Substitutions in a minibinder against a DUF262 domain-containing protein

The binder covers a surface of helices and loops on its target, a DUF262 domain-containing protein. Leucine and phenylalanine side chains form a hydrophobic patch there, with exposed loop backbone and charged residues nearby. All structures here are modeled, and the binding outcomes are predictions drawn from them rather than measurements.

Target sequence: MEEKDFNNLDGQEIEQEDTSSGVLITQPFSPNDIKLSNPPMNLGDLIDMIQYDWIDFHTEYQRNEDLWSPGKQSRLIESAMLGLRLPAFYFEEVTRRHWKIIDGLQRCCAIRNFCVNESLELCELEFLDFNGKKFSDLPFDLKRDIRMLPVTVNLLNSGVPDKVKYILFKRLNTGGMELKPQEIRNAVFQGKAIELVKELAVNSAFLKATGHKIPTKRMQDQDFVTRFMAFYLLGYENYEPDLDNFMNTCLEMINHGKISEEDINHMKKDFTRGMELAYEIFGNDAFRKRESVTDNRRPINKAYFEVIAVTLAKVDENDSVLILAHKELFRTNLIAEMNRNRSYNYSFSGGTGQPDNVKRRFSRFAEILRKSINNETI

Starting binder, 69 residues: MSKYFSQRSNKYSEKFLKRLLKMQKEDPEALRKFFNRYLGGDDDDDDDDPSDEEYREFKSSLRSYAQQR

The two are predicted to dock like this:
Amino acid sequence: MEEKDFNNLDGQEIEQEDTSSGVLITQPFSPNDIKLSNPPMNLGDLIDMIQYDWIDFHTEYQRNEDLWSPGKQSRLIESAMLGLRLPAFYFEEVTRRHWKIIDGLQRCCAIRNFCVNESLELCELEFLDFNGKKFSDLPFDLKRDIRMLPVTVNLLNSGVPDKVKYILFKRLNTGGMELKPQEIRNAVFQGKAIELVKELAVNSAFLKATGHKIPTKRMQDQDFVTRFMAFYLLGYENYEPDLDNFMNTCLEMINHGKISEEDINHMKKDFTRGMELAYEIFGNDAFRKRESVTDNRRPINKAYFEVIAVTLAKVDENDSVLILAHKELFRTNLIAEMNRNRSYNYSFSGGTGQPDNVKRRFSRFAEILRKSINNETI
Amino acid sequence: MSKYFSQRSNKYSEKFLKRLLKMQKEDPEALRKFFNRYLGGDDDDDDDDPSDEEYREFKSSLRSYAQQR
Repeated sequence: MEEKDFNNLDGQEIEQEDTSSGVLITQPFSPNDIKLSNPPMNLGDLIDMIQYDWIDFHTEYQRNEDLWSPGKQSRLIESAMLGLRLPAFYFEEVTRRHWKIIDGLQRCCAIRNFCVNESLELCELEFLDFNGKKFSDLPFDLKRDIRMLPVTVNLLNSGVPDKVKYILFKRLNTGGMELKPQEIRNAVFQGKAIELVKELAVNSAFLKATGHKIPTKRMQDQDFVTRFMAFYLLGYENYEPDLDNFMNTCLEMINHGKISEEDINHMKKDFTRGMELAYEIFGNDAFRKRESVTDNRRPINKAYFEVIAVTLAKVDENDSVLILAHKELFRTNLIAEMNRNRSYNYSFSGGTGQPDNVKRRFSRFAEILRKSINNETI
Repeated sequence: MSKYFSQRSNKYSEKFLKRLLKMQKEDPEALRKFFNRYLGGDDDDDDDDPSDEEYREFKSSLRSYAQQR
């Protein structure tokens, strides 16, 4: 598997998108107004908390434990021995004795494995002659220096609203944390909403309709699903910029019980039907822009997925039969509109978060569908 | 406060500082490799290699830390 990574074309499978709204939007509060708690801590304090199981390694915020090699773990410990500052840790304080790791899982694993469990023997050190040693084997004064190392801890206290947490994590990305928006949503909007996103992302009809071409890396598949959910549940007519805020509002509403279970169940059934219908109409060409019948296959376009998936999910069964009866005309009409209407075409690529572009792509696609069902050429 | 260096000192950190300063003067490529390996990147297997700006910031921090000694 790993030796074949040079054949991985994931970055080539999804068309680039400019999601800007094109409007200067003042957020309700500045990112600088979001206050983190920064308790003064040394590495010894963190070691103690790990030893007492106050640090939660099994959270939805994080990838798998223990992904680092022993050598990489050892170099983190060597950094501590040399007096280098470790990258900042981010936790959510659920209670005083329950901190969920937001960022720093592998660093916490290395600290646990060396300083608490002593399962790690140092190896591949470049500067210090301690290869083969466990924590208890170190000279007393070095053990003390490790424990006295200052660490930067950013602590999100309980009660901070999820949308505020999202803004904070987005700010931290510009500071070098580099999470993708959906990775931030996964960490921040934990609950029913994220469980639903994960459920739909592995839906067999979705995987088939997309030809298994949407990568799971960096939660790209879940990003597509979240975008579907927001436009399906809230409606494009109610779109308020920007796209992140619109998607986050949807997740928040689900988590706070503002979307009925009946509506959620309808959406799940409609998602499956819509994906099946998309595959029957387009086959492996679904969700890809086409301007002529001779075009080479393009990458999947996320905004086009959004429009097709939501529109087809909301078509009733009678209209589904009509769409299939006219599927060749429908495909021909879609190509013609993409070719002849530059503002429609652009609405899938640039400024896709502009309200006019959102309205344009949905309303034009719906009109093409209506005409096609009625056996009309656009 | 330095983003990269603790204010605490021991015999290992002092010997290490001298080694970094020697790299900076005599072998800048080795210093860049050290930075990339120990201070660059995150917990993940992503391709967020440190930028030239980050490395420049590190070199400035190294000079400041050395002057405090």

The binder's N-terminal loop runs along target G83 to R85. Its first two helices meet the patch around target L84 and F127, and an aspartate-rich loop follows them. This design is the initial running best, and each mutant is made from the running best of the moment.

Mutant 1 combines F5->L and F16->I. Binder F5, in the N-terminal loop, rests on target L84, while F16 in helix 1 contacts target L82, L84 and F127. Scoring the pair suggests poorer binding to the target. L5 still reaches target L84, but I16 does not, and new hydrogen bonds from binder D43 to the backbone of target G104 and L105 do not compensate. The smaller side chains probably cover the patch less fully.

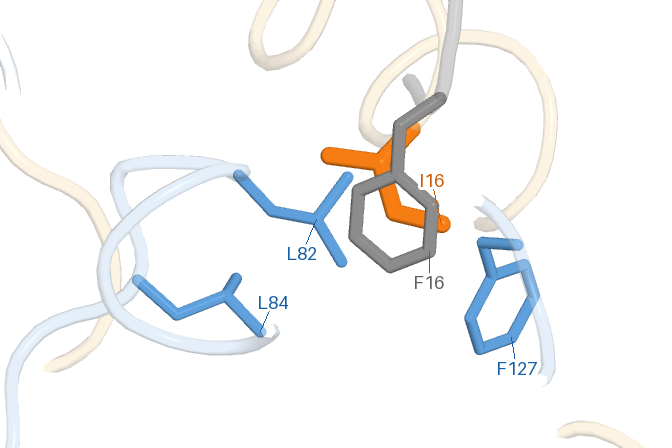
F16->I beside target L82, L84 and F127, with the old side chain gray, the new one orange and target residues blue. Only one of the repeated predictions is pictured each time, with dashes for its possible hydrogen bonds; only those that persist from model to model count as bonds in the text.

Mutant 2 carries R8->Y and F34->I. Binder R8 lies against target M148 from the N-terminal loop, and F34 in helix 2 touches target L84 and F127. Against the target, this variant is predicted to perform far worse than the running best. The model cannot place it reliably, so there are no new contacts to interpret. Lost aromatic packing or lost positive charge could be responsible.

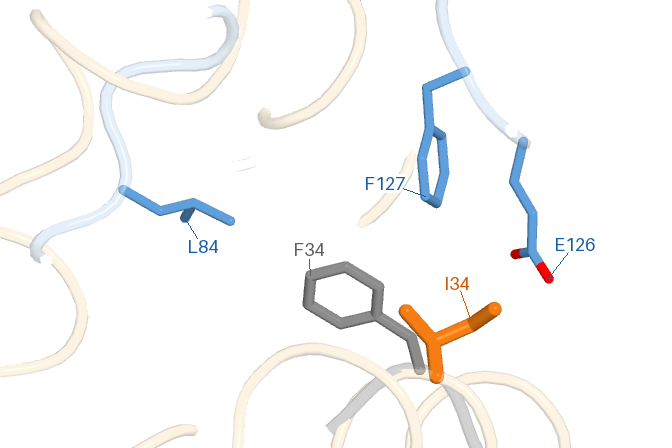
F34->I laid onto the earlier design's pose, with target L84, E126 and F127.

Mutant 3 is R37->Y alone. Binder R37, in helix 2, forms a salt bridge with target E126 while lying against the like-charged target R75. Scoring places its predicted binding far below the running best. Y37 stays against target R75 and hydrogen bonds to it, but the salt bridge is gone. Pairing with target E126 seems to be worth more than relief from the neighboring positive charge.

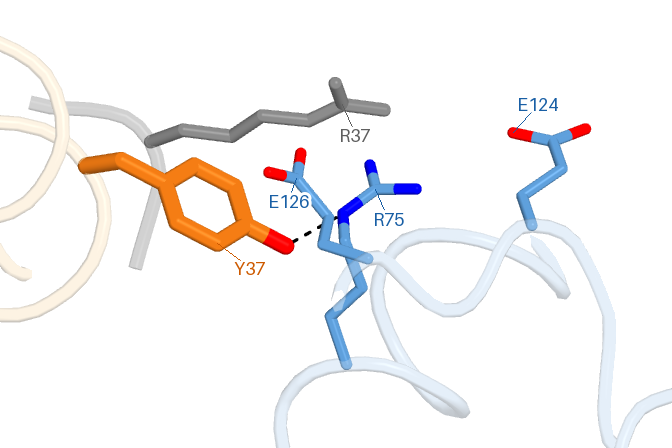
R37->Y with target R75, E124 and E126.

Mutant 4 alters the binder by Y4->E and Y38->K. Loop residue Y4 makes a backbone hydrogen bond with target R85, and Y38 in helix 2 sits among target R75, E78, E126 and F127, hydrogen bonding to E78. The predicted grip on the target loosens greatly. No dependable pose emerges, so the contacts cannot show which substitution does the damage.

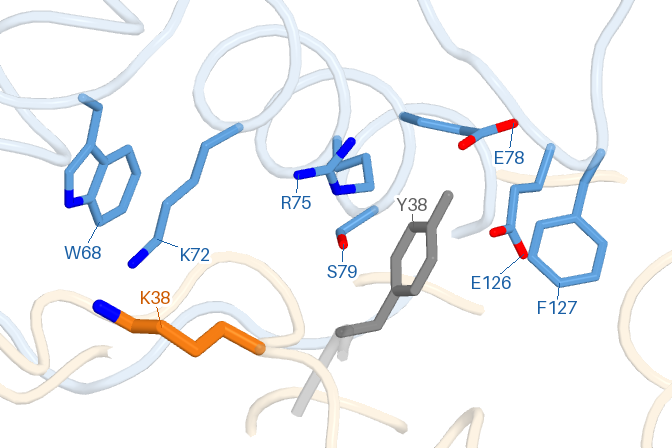
Y38->K laid onto the earlier design's pose, with target residues including R75, E78, E126 and F127.

Mutant 5 is L39->F, at a helix 2 position that touches target L84. Scoring it suggests better binding to the target, and it becomes the running best. F39 keeps that contact. In the acidic loop, binder D42 now meets target W68 through packing and a backbone hydrogen bond, and D44 forms a salt bridge with target K72. The larger ring may fill the space better and help position the loop that follows.

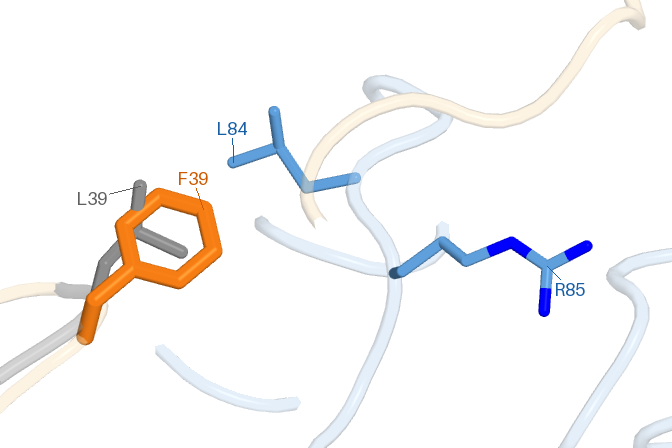
L39->F with target L84 and R85.

Mutant 6 makes Y12->R and R19->L in helix 1. Binder Y12 lies against target L128, F130 and L142, and R19 against target F127. The variant is expected to perform worse than the running best. R12 gains salt bridges with target D141 and D145 but loses target F130, while L19 still touches target F127. Binder N10 also loses its hydrogen bond to target D145. Exposed charge pairs may be a poor trade for a ring in this hydrophobic site, though R19->L could contribute.

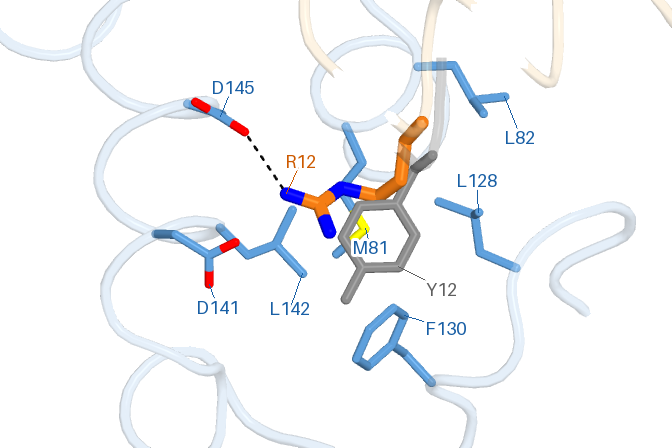
Y12->R with target residues including L128, F130, D141, L142 and D145.

Mutant 7 swaps neighboring rings with Y4->F and F5->Y. Binder Y4 bonds to the backbone of target R85, and F5 covers target L84. Scoring places the swap below the running best in predicted binding. Both contacts survive, but binder F34 no longer reaches target L84. Moving the hydroxyl may disturb the packing around that leucine, although the contacts explain little.

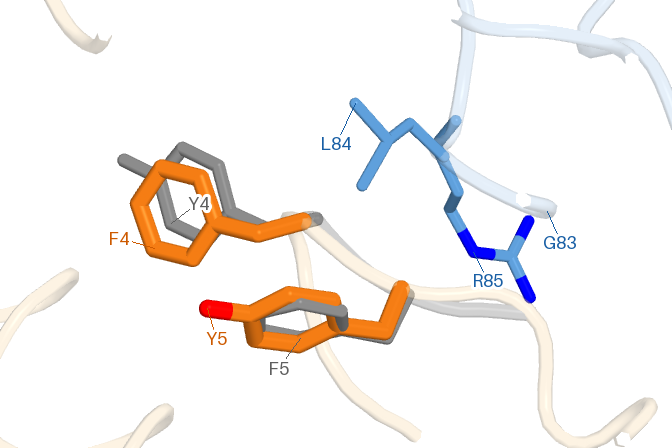
Y4->F and F5->Y with target G83, L84 and R85.

Mutant 8 alters the binder by Q7->G and Y38->R. Loop residue Q7 has no persistent target contact, while Y38 touches target R75, E126 and F127 and hydrogen bonds to target E78. The modeled grip tightens, and both substitutions are carried forward. R38 forms salt bridges with target E78 and E126 and hydrogen bonds to target S79 and the backbone of R75. Binder S6 also gains contact with target P150. Arginine's branched, charged tip can engage several partners at once, which likely explains the gain, though a more flexible loop at G7 may help.

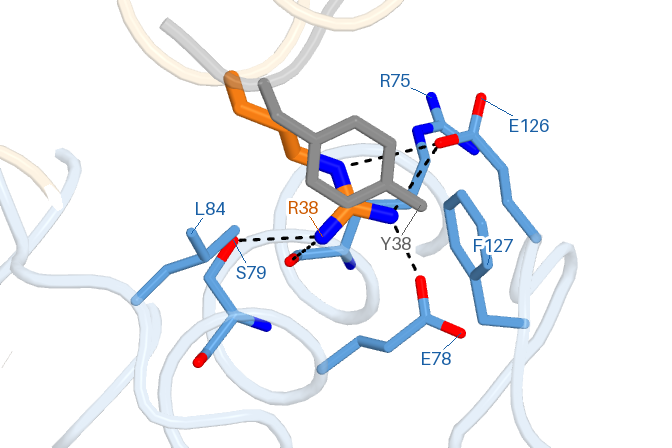
Y38->R with target residues including R75, E78, S79 and E126.

Mutant 9 pairs D43->F with P50->L, both in the loop after helix 2. Binder D43 only grazes target K72, and P50 has no lasting contact. Scoring the pair suggests much poorer binding to the target. The binder adopts a different pose, with F43 against target L179. An exposed ring may favor a competing placement, or removing the proline may reshape the loop.

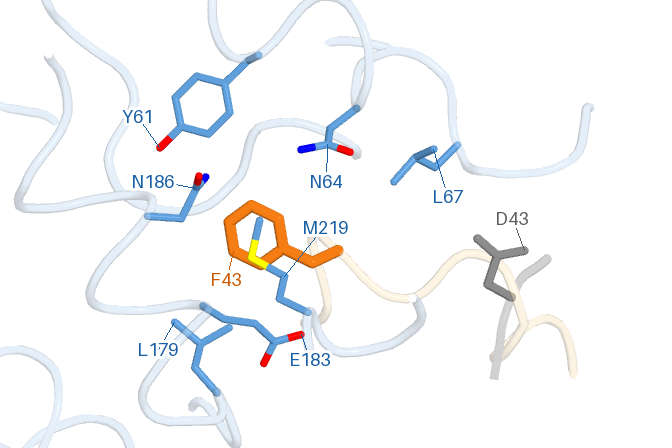
D43->F with the old binder laid onto the new pose, near target residues including L67, L179 and E183.

Mutant 10 combines D43->F with Y65->Q. Binder D43 again starts at the edge of target K72, and Y65 in helix 3 makes no regular target contact. This variant is predicted to perform far worse than the running best. The pose changes here too, with F43 touching target R63 and M177 and making a backbone hydrogen bond to target W68. The shared phenylalanine is a suspect, but neither mutant isolates it, and Y65 might support the binder's own fold.

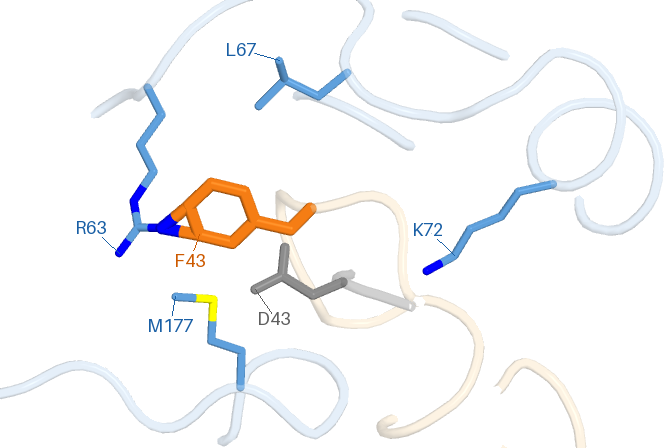
D43->F with target R63, L67, K72 and M177.

Mutant 11 makes E14->D in helix 1 and D48->E in the acidic loop, where neither old residue holds a target contact. Scoring places its predicted binding about level with the running best, which stays as it is. D14 remains unengaged and E48 just brushes target T174. Keeping the charge at peripheral positions apparently changes little.

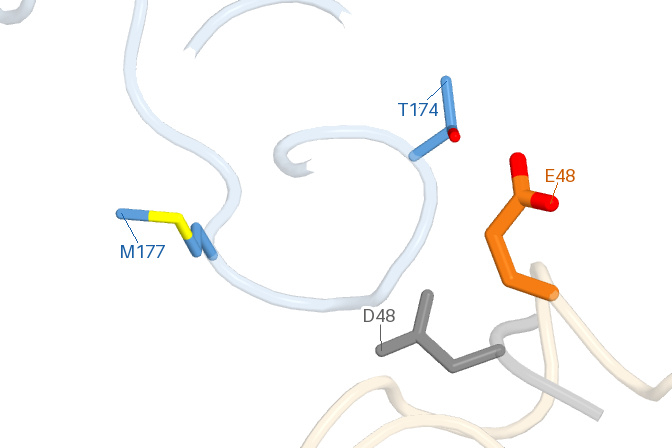
D48->E with target T174 and M177.

Mutant 12 alters the binder by F5->L and S13->G. F5 rests on target L84, and S13 in helix 1 lightly touches target L82. The predicted grip loosens. L5 now only skims target G83 to R85, G13 remains marginal, and binder D48 gains contact with target G176. As in mutant 1, leucine may be too small at position 5, although glycine could also destabilize the helix.

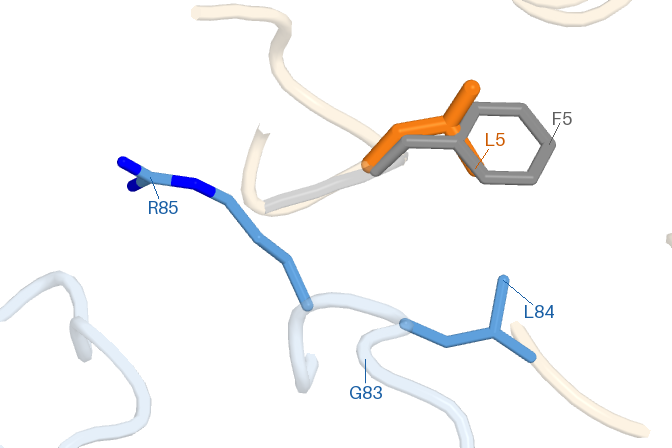
F5->L with target G83, L84 and R85.

Mutant 13 carries S2->V and Y4->D in the N-terminal loop. Binder S2 grazes target R85, and Y4 bonds to its backbone. Scoring these suggests much poorer binding to the target. The pose shifts and neither new residue stays in contact. Binder S6 and N10 lose hydrogen bonds to target G83 and D145, while helix 2 picks up target K72, L76 and P87. Together with mutant 4, this hints that an acid at position 4 unsettles the loop, though both mutants carry a second substitution.

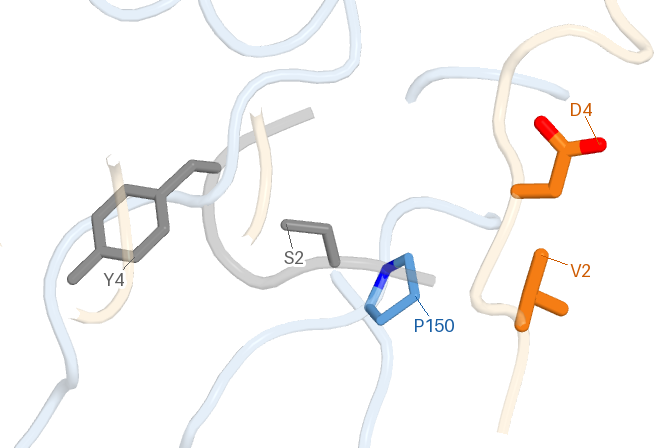
Y4->D and S2->V with the old binder laid onto the new pose, and target P150.

Mutant 14 joins M1->E to D43->F. Both old loop residues make only glancing contact, M1 with target R85 and D43 with target K72. The variant is predicted to perform better than the running best and replaces it. E1 still only brushes target R85, and F43 lightly touches target L67, K72 and Q106, so the contacts do not explain the gain. Attraction between E1 and target R85 is one possibility. F43 is evidently tolerated here, which suggests that the losses in mutants 9 and 10 depend on its partners.

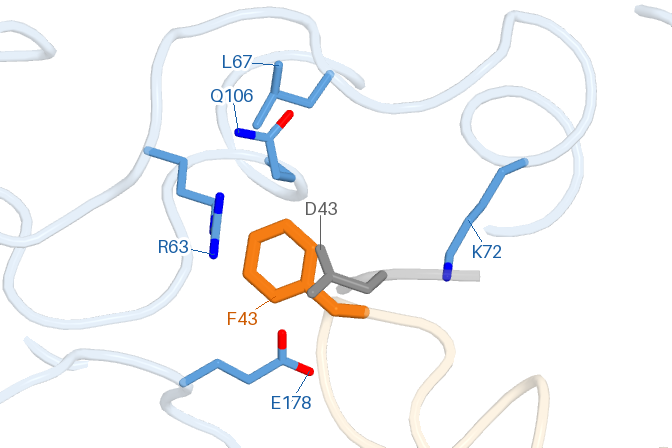
D43->F with target residues including L67, K72 and Q106.

Mutant 15 makes R38->Q and F43->D. Binder R38 bridges target E78 and E126, while F43 sits loosely by target L67, K72 and Q106. Scoring places the pair below the running best in predicted binding. Q38 keeps the hydrogen bond to target S79 and touches target L84, but has no salt bridges, and D43 grazes target K72. Binder R19 loses its bond to the backbone of target E126, and F39 leaves target L84. The missing charge at 38 is the likeliest cause, though the reversion at 43 may share in it.

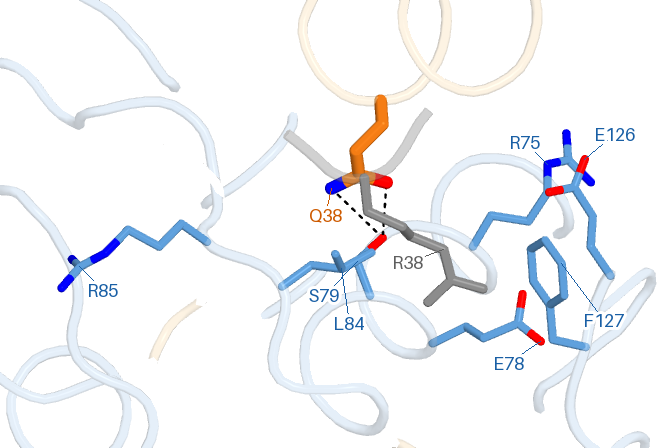
R38->Q with target residues including E78, S79, L84 and E126.

The best design overall is mutant 14, which carries M1->E, Q7->G, Y38->R, L39->F and D43->F. It is predicted to bind far better than the start, and its interface is modeled with confidence.

Final binder: ESKYFSGRSNKYSEKFLKRLLKMQKEDPEALRKFFNRRFGGDFDDDDDDPSDEEYREFKSSLRSYAQQR

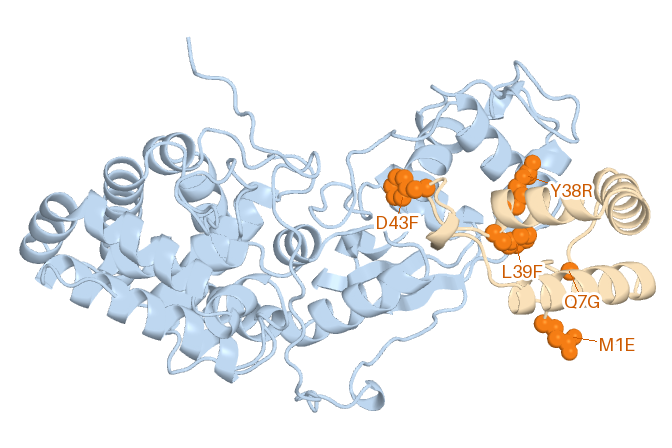
The whole final complex, with the target pale blue, the binder pale orange and side chains that differ from the start as orange spheres.

The predictions favor a binder that covers the hydrophobic patch with aromatic rings: F5 and F39 on target L84, F16 across target L82, L84 and F127, F34 on target F127, and Y12 against target L128, F130 and L142. Of these, only F39 is supported by a single substitution. Beside the patch they favor arginines, with R37 paired to target E126 and R38 to target E78 and E126.

At the edges, the favored design keeps the backbone of binder Y4 and S6 bonded to target R85 and G83, points R8 and N10 at target D145, and pairs acidic D42 and D44 with target R107 and K72. The predictions disfavor giving up arginine at binder position 37. With less certainty, because the substitutions come in pairs, they also disfavor glutamine at 38, an acid at 4, swapping the rings at 4 and 5, and non-aromatic replacements at 5, 12, 16 and 34.